The site on this sulfotransferase family 2 domain-containing protein, from an unclassified Paracoccus, posed a problem of mixed chemistry. Aromatic rings and prolines, many in loops, lay among acidic and basic side chains, so a binder had to cover nonpolar surface without burying charges unpaired.

Target sequence: MTEKIDVFIHVPKAAGSSIRSLIEANYAEDRSLPVYRPQGVGMSEALEPERTRKLKDCQVVYGHIPTVVHHFTDRPCNYFTFLRDPVERAISEYKFIKHDFPGHPAHEAFASGEVSFGDYCAATTPGEFYYSAVSKATQLLAGVDRVRECDDDMLAAAKKMLAQLGYFGFFHEFDKAIQDCAAALGWSTDGFETRNVSSVKNNDFLASEGATEAELSVLRNTLKQDIALFDFALSLREQRRQL

Starting 94-residue minibinder: SELLEKLREMLEELKKIAKEFDGEQRDYSAEGISLLEMMVSIAEKDPEMSFDELMKKMGEKYNMDKQDQEVLKSQAILLAKYLAKKKKEREEKN

A model of the two together, with the target as the first chain:
């Protein structure tokens, strides 16, 4: 049988650092291909060189990448991901850029107020700053990235991909989801420390920013494909539990 | 060559700083390391090119439109500012 590649679609701010730690503990570095690209560098430019290099014999590929690795290899790809409430994910990303990581390329624009929370929510950030709210899970699962807007065709493609995944888990059920993911991928969780995850920090952050209900309503509209995808994922998990 | 030497210094500084990151900071610093590695690779082929010529070469090699090129240029400038700040902070502690 052809050896498959496990492929982690790392949706930002949805438990990706914990999954990366487990990957590093369960796969050899020389059998692993992390794919983290600067803005403007496409998947073809990132993966074409790897056809004759790591894609020949790696066991895992991971990064902020869409479901396209199977276009660059004849090996079967076992995609898996973690999902998070889309509004919480987007707020966490805004907070990360503005406060948590001063090395982020958009940090100064967010911290100075050049990009407001309202601009982020409405996806009206300047063109040189691609960091606005977007239905990120939808575009990645649809095999696309770098769009400011998703559409219903992308949503349909993302739902189809989600139904075919080897595994998907939920950030809000973190401890159980980590154990279920490890079981599905055949990982050891020995020595893995559970990291505390709290949505209370987002609520406190929103209050301190003076976020308005109008801005949050705009954000929900910006994220409507991800909201629909998340609801679909919850329904799909419930159906599978009853079978 | 002045540009190339600066890019190499920035790459080594970011690699050093990134050893102390965890979580999402590691993931985004990997993007910055990749950017600097790509820039160094191109600058090594013509060490006397200007920063603007380097950005144009990056756009050509990676098939970027104008908007993507401006985003990449902004990322490079902001990364350079961040690393210069971190280097200065380290030197003032010593």
């Amino acid at each position: 049988m052809t050896e498959k590649i496990d492929v982690f679609i790392h949706v930002p701010k949805a438990a990706g650092s914990s999954i990366r730690s487990l990957i590093e503990a369960n796969y050899a570095e020389d059998r692993s291909l992390p794919v983290y690209r600067p803005q403007g560098v496409g998947m073809s430019e990132a993966l074409e060189p790897e056809r004759t290099r790591k894609l020949k014999d790696c066991q895992v590929v991971y990064g902020h990448i869409p479901t396209v690795v199977h276009h660059f290899t004849d090996r079967p790809c076992n995609y898996f991901t973690f999902l998070r409430d889309p509004v919480e994910r987007a707020i966490s990303e805004y907070k990360f850029i503005k406060h948590d990581f001063p090395g982020h390329p958009a940090h100064e624009a967010f911290a100075s107020g050049e990009v407001s929370f309202g601009d982020y929510c409405a996806a009206t950030t300047p063109g040189e700053f691609y960091y606005s709210a977007v239905s990120k899970a939808t575009q990645l699962l649809a095999g696309v990235d770098r769009v400011r807007e998703c559409d219903d065709d992308m949503l349909a493609a993302a739902k189809k991909m989600l139904a075919q995944l080897g595994y998907f888990g939920f950030f809000h059920e973190f401890d159980k989801a980590i154990q279920d993911c490890a079981a599905a991928l055949g990982w050891s969780t020995d020595g893995f420390e559970t990291r505390n995850v709290s949505s209370v920090k987002n609520n406190d952050f929103l209050a301190s920013e003076g976020a308005t209900e109008a801005e949050l309503s705009v954000l929900r509209n910006t994220l409507k494909q991800d909201i629909a995808l998340f609801d679909f994922a919850l329904s799909l998990r419930e159906q599978r539990r009853q079978l | 060559s002045e540009l190339l030497e600066k890019l190499r210094e920035m790459l080594e500084e970011l690699k050093k700083i990134a050893k102390e990151f965890d979580g999402e900071q590691r993931d985004y610093s990997a993007e910055g390391i990749s950017l600097l590695e790509m820039m160094v690779s191109i600058a090594e082929k013509d060490p006397e090119m200007s920063f603007d010529e380097l950005m144009k070469k990056m756009g050509e090699k990676y098939n970027m439109d104008k908007q993507d090129q401006e985003v990449l240029k902004s990322q490079a400038i902001l990364l350079a500012k961040y690393l210069a700040k971190k280097k200065k902070e380290r030197e003032e502690k010593n």

The binder met the site mainly through helices 2 and 4. Each design was made from, and compared with, the best one so far, called the parent. All structures and binding effects were predicted, not measured, and may be mistaken.

## Design 1

The substitution p.Met38Phe replaced a helix 2 methionine that lay against target Pro38 and Val41. Adding it to the binder was predicted to weaken binding, and it was dropped. The ring reached the same residues and hydrogen bonds appeared elsewhere, but binder Gln75 left target Pro105. The patch may have suited a flexible side chain better.

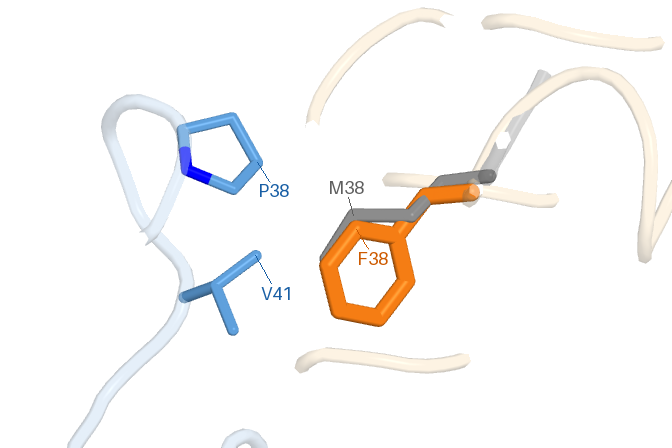
Binder p.Met38Phe (old side chain gray, new orange) with target Pro38 and Val41 (blue). Only one of the repeated predictions is pictured each time, with dashes for its possible hydrogen bonds; only those that persist from model to model count as bonds in the text.

## Design 2

In p.Arg26Lys + p.Leu72Gln, the helix 2 arginine had formed a salt bridge with target Glu24 near target Arg20, while the helix 4 leucine had grazed target Pro38 and Gln39. The pair was expected to weaken binding and was not retained. Lysine kept both the bridge and the like-charge neighbour, and glutamine hydrogen-bonded to the target Gln39 backbone. These contacts did not explain the decline.

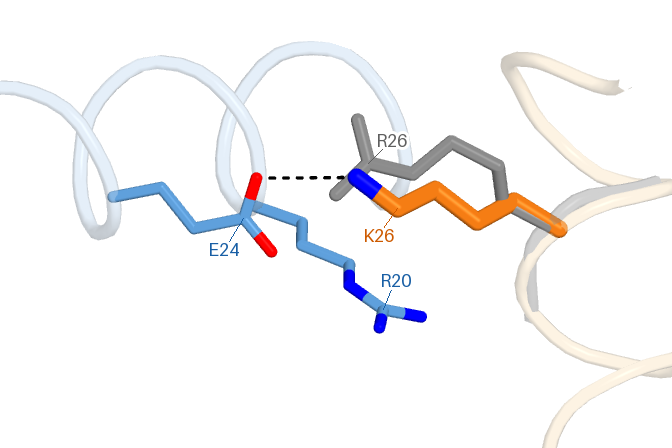
Binder p.Arg26Lys with target Arg20 and Glu24.

## Design 3

On helix 4, p.Gln75Asn shortened a side chain that touched target Gln39 and Pro105 and hydrogen-bonded to the former's backbone. The change left predicted affinity about the same, and the parent stayed. Asparagine kept only the Pro105 contact, suggesting that the hydrogen bond had contributed little overall.

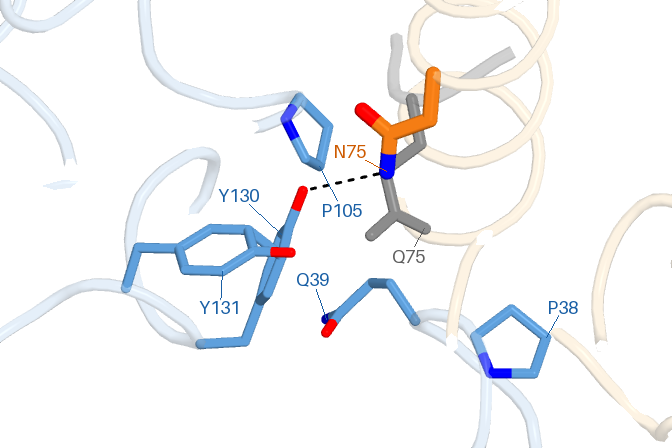
Binder p.Gln75Asn with target Pro38, Gln39, Pro105, Tyr130 and Tyr131.

## Design 4

With p.Ser34Ala, helix 2 lost a hydroxyl from a residue in marginal contact with target Tyr36 and Pro38. When the binder took this on, the computed result was a large loss of binding, so serine stayed. Alanine brushed the same residues, leaving no clear explanation in the contacts, although the hydroxyl may have had a local polar role.

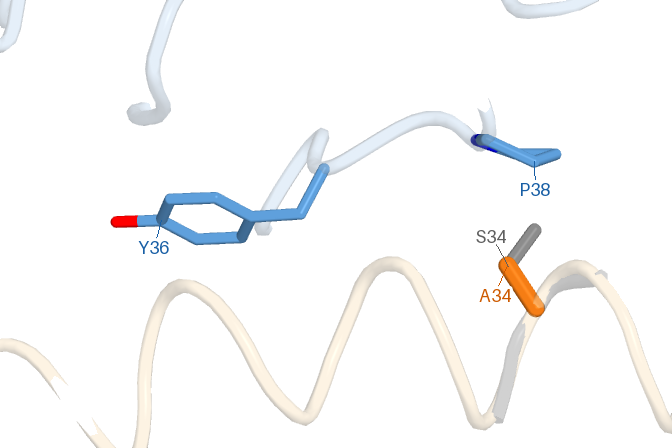
Binder p.Ser34Ala with target Tyr36 and Pro38.

## Design 5

The helix 2 glutamate shortened by p.Glu24Asp had rested against target Lys13 and Phe96. Compared with the parent, this design produced roughly equivalent modelled binding and was not adopted. Aspartate kept both contacts and added a salt bridge to Lys13. Either acid therefore seemed to fit beside the target's lysine.

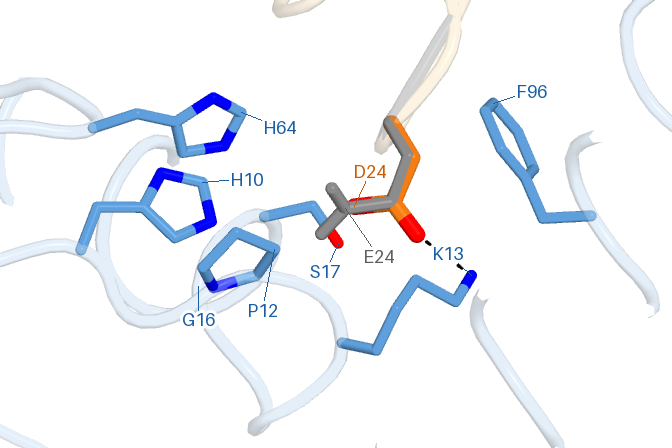
Binder p.Glu24Asp with target residues including Lys13, Ser17 and Phe96.

## Design 6

The pair p.Tyr28Leu + p.Val71Asp altered helices 2 and 4. The tyrosine had contacted target His64, Phe96, Phe101 and His104, and the valine target Gln39, Glu128 and Tyr130. Adding both was predicted to make binding far weaker, and neither was kept. The binder could not be placed reliably, so its contacts were unknown. Removing a ring from an aromatic cluster and putting an acid near target Glu128 were both plausible costs.

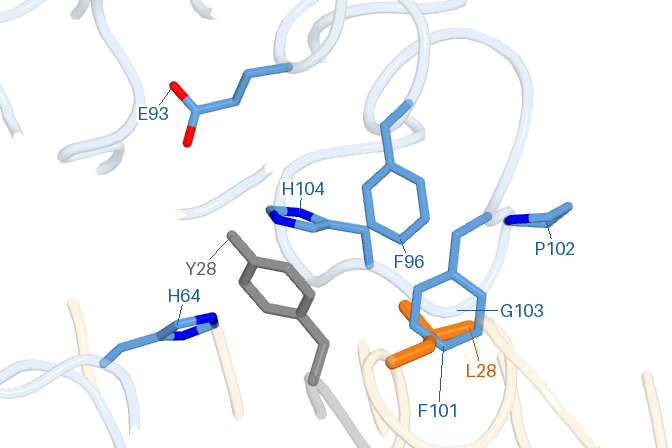
Binder p.Tyr28Leu, overlaid on the parent's pose, with target residues including His64, Phe96, Phe101 and His104.

## Design 7

In p.Met64Ser + p.Gln67Met, the loop methionine had covered target Gly40 and Val41, and the helix 4 glutamine had met target Gly127. The pair was expected to weaken binding greatly and was discarded. No dependable model of the complex emerged. Loss of nonpolar cover over target Val41 was one possible cause, but the substitutions could not be separated.

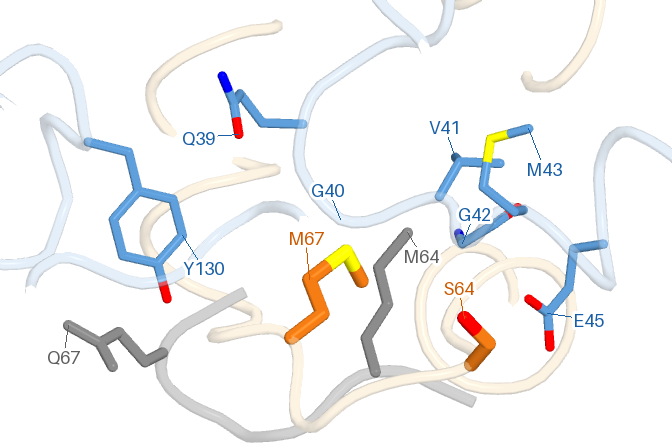
Binder p.Met64Ser + p.Gln67Met, overlaid on the parent's pose, with target residues including Gln39, Gly40 and Val41.

## Design 8

The substitution p.Met38Ala truncated the helix 2 side chain lying on target Pro38 and Val41. This change sharply decreased predicted affinity, and methionine was retained. Alanine made no persistent target contact, and binder Asp68 and Val71 lost target Gly40 and Gln39, respectively, although polar contacts formed elsewhere. Together with the phenylalanine result, this suggested a need for both reach and flexibility.

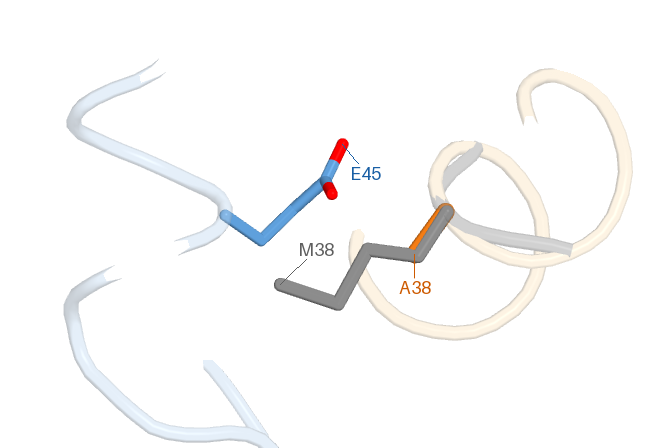
Binder p.Met38Ala with target Glu45, the parent overlaid on the new pose.

## Design 9

Both substitutions in p.Gln25Glu + p.Gly32Phe fell in helix 2. The glutamine had touched target Phe96 and Phe101 and hydrogen-bonded to the target Asp100 backbone, whereas the glycine had no lasting contact. When the binder took on both, the predicted result was a large improvement in binding, and this design became the parent.

Glutamate kept the aromatic contacts without the hydrogen bond, and phenylalanine settled against target His104 and Pro105. Binder Glu24 also gained a salt bridge to target Lys13, and binder Tyr28 a hydrogen bond to target Glu93. Filling vacant space with a ring was a likely benefit, although neither substitution was made alone.

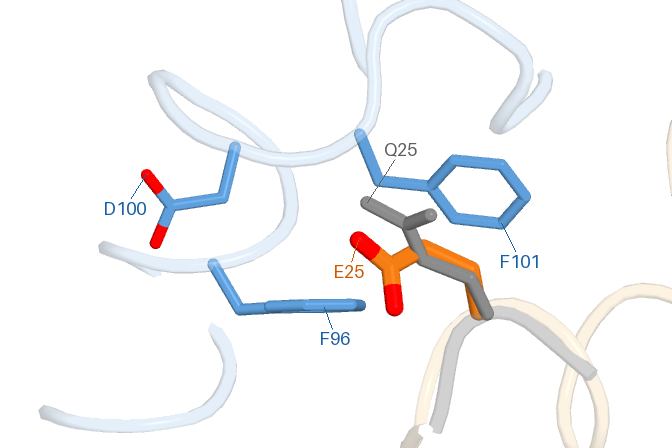
Binder p.Gln25Glu with target Phe96, Asp100 and Phe101.

## Design 10

On helix 3, p.Lys61Tyr replaced a lysine that only just reached target Glu45. Compared with the new parent, it produced much looser predicted binding and was set aside. The binder's placement was too uncertain to assign contacts. Lysine may have supplied a longer-range attraction to target Glu45 and Glu48 that a neutral ring could not.

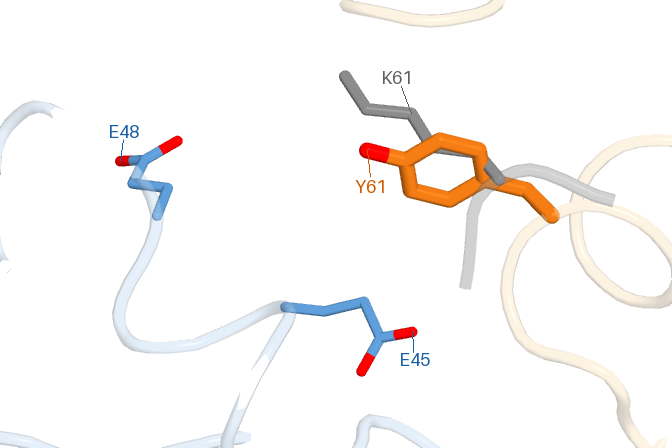
Binder p.Lys61Tyr with target Glu45 and Glu48.

## Design 11

The substitution p.Phe21Tyr put a hydroxyl on a loop residue that leaned on target Phe101. Adding it was predicted to make binding tighter, and this design became the parent. Tyrosine kept the same partner, so the contacts did not account for the gain. A more polar ring may have suited a partly exposed position.

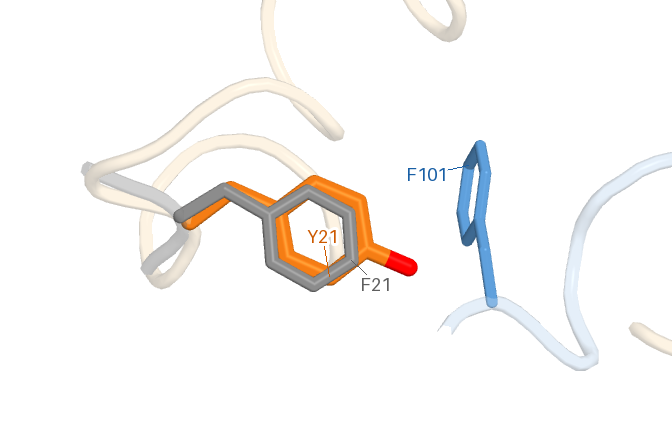
Binder p.Phe21Tyr with target Phe101.

## Design 12

In helix 2, p.Phe32Thr exchanged the ring against target His104 and Pro105 for a small, branched side chain. It was expected to weaken binding severely, and phenylalanine stayed. Threonine held no stable contact, and binder Leu78 and Leu79 also lost target Pro105. The ring thus appeared to support a nonpolar cluster around that proline, though threonine's poor fit to helices may also have mattered.

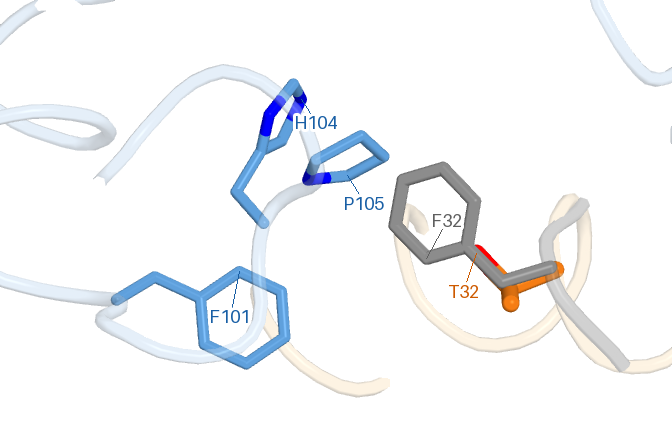
Binder p.Phe32Thr with target Phe101, His104 and Pro105.

## Design 13

In p.Glu25Met + p.Asn63Tyr, the helix 2 glutamate had contacted target Phe96 and Phe101, and the loop asparagine had skimmed target Glu45. The combined change greatly decreased computed affinity and was not carried forward. Methionine kept both partners and the new tyrosine lay against Glu45, but binder Tyr28 traded packing with target Glu93, His104 and Tyr130 for His64. That rearrangement may have been costly, whichever substitution caused it.

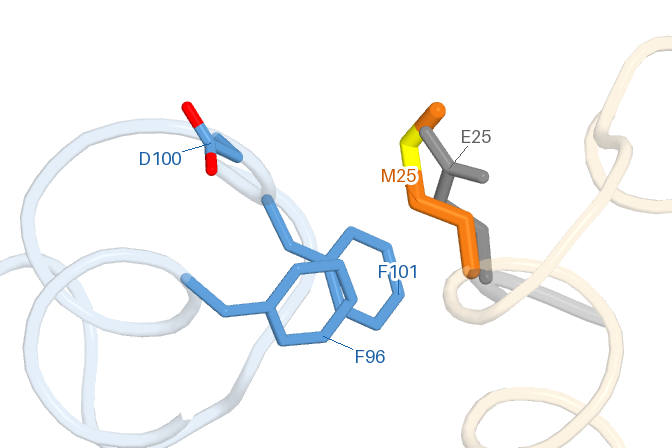
Binder p.Glu25Met with target Phe96, Asp100 and Phe101.

## Design 14

The pair p.Ser29Val + p.Gln75Phe replaced a helix 2 serine that grazed target Phe101 and a helix 4 glutamine that now touched target Pro105 and hydrogen-bonded to target Glu128. With both in the binder, the modelled result was a large loss of binding, so the parent stood. Valine made no consistent contact, and phenylalanine kept only Pro105. Binder Tyr28 lost packing with target Glu93 and Tyr130, and binder Glu31 its hydrogen bond to that tyrosine. These losses probably contributed, but could not be assigned to either substitution.

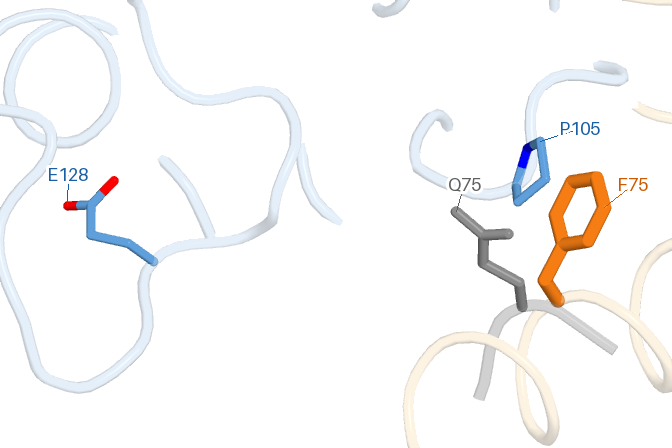
Binder p.Gln75Phe with target Pro105 and Glu128.

## Design 15

On helix 4, p.Val71Phe enlarged a residue that now sat against target Gly127, Glu128 and Phe129. Relative to the parent, it produced looser predicted binding and was dropped. The ring instead met target Gln39, Tyr130 and Tyr131, while binder Tyr28 and Glu31 lost the same contacts as in design 14. Its bulk may have disturbed the arrangement around target Tyr130.

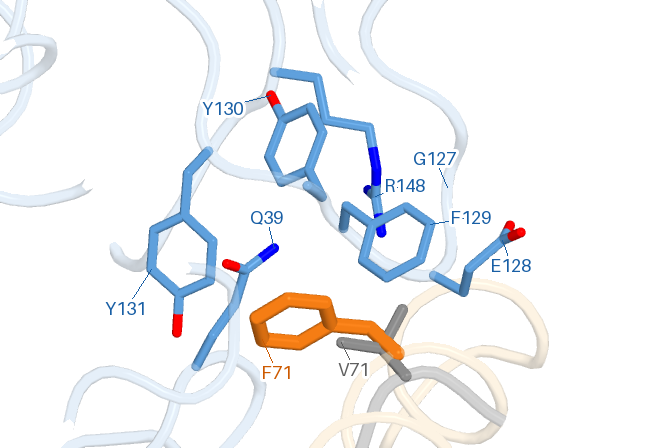
Binder p.Val71Phe with target Gln39, Gly127 through Tyr131, and Arg148.

## Design 16

In p.Asp22Glu + p.Ser34Asp, the loop aspartate had made a backbone hydrogen bond to target Arg195, and the helix 2 serine had lightly touched target Tyr36, Arg37 and Pro38. Adding the pair was predicted to weaken binding, and it was not kept. Binder Glu22 had no lasting partner, while binder Asp34 met target Pro38 and formed a salt bridge with target Arg51. Binder Tyr28 and Glu31 again lost their contacts with target Tyr130. The losses apparently outweighed the new bridge, though each substitution's share was unknown.

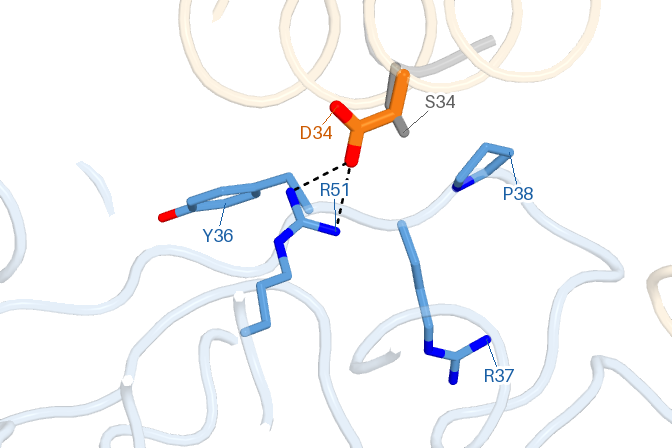
Binder p.Ser34Asp with target Tyr36, Arg37, Pro38 and Arg51.

## What the predictions favored

Design 11, carrying p.Phe21Tyr + p.Gln25Glu + p.Gly32Phe, was the best overall, with far better predicted binding than the starting binder.

Final sequence: SELLEKLREMLEELKKIAKEYDGEERDYSAEFISLLEMMVSIAEKDPEMSFDELMKKMGEKYNMDKQDQEVLKSQAILLAKYLAKKKKEREEKN

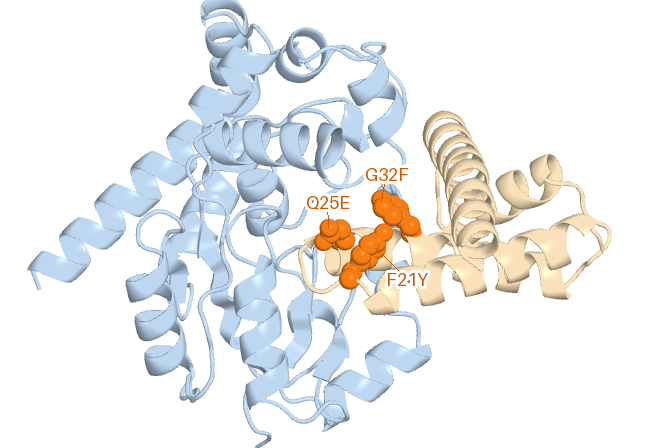
The final complex, with the target pale blue, the binder pale orange and the side chains changed by p.Phe21Tyr + p.Gln25Glu + p.Gly32Phe as orange spheres.

The predictions favored aromatic binder residues against the target's rings: Tyr21 on target Phe101, Tyr28 among target Phe96, Phe101, His104 and Tyr130, and Phe32 on target His104 and Pro105. They also favored a long, flexible methionine at binder position 38, serine at 34, lysine at 61 and a compact valine at 71. Binder acids supplied polar contacts, with Glu24 pairing with target Lys13, Asp27 with target Arg20, and Glu31 with target His64 and Tyr130, although positions 27 and 31 were never varied. Binder Glu25 and Tyr28 were assessed only through paired substitutions. In the starting binder, aspartate at 24 and asparagine at 75 were tolerated.

The predictions disfavored trimming binder positions 32, 34 or 38 and placing rings at 38, 61 or 71. An extra salt bridge or hydrogen bond did not ensure a gain, and every design that loosened binder Tyr28 from target Glu93 and Tyr130 was predicted to bind more weakly.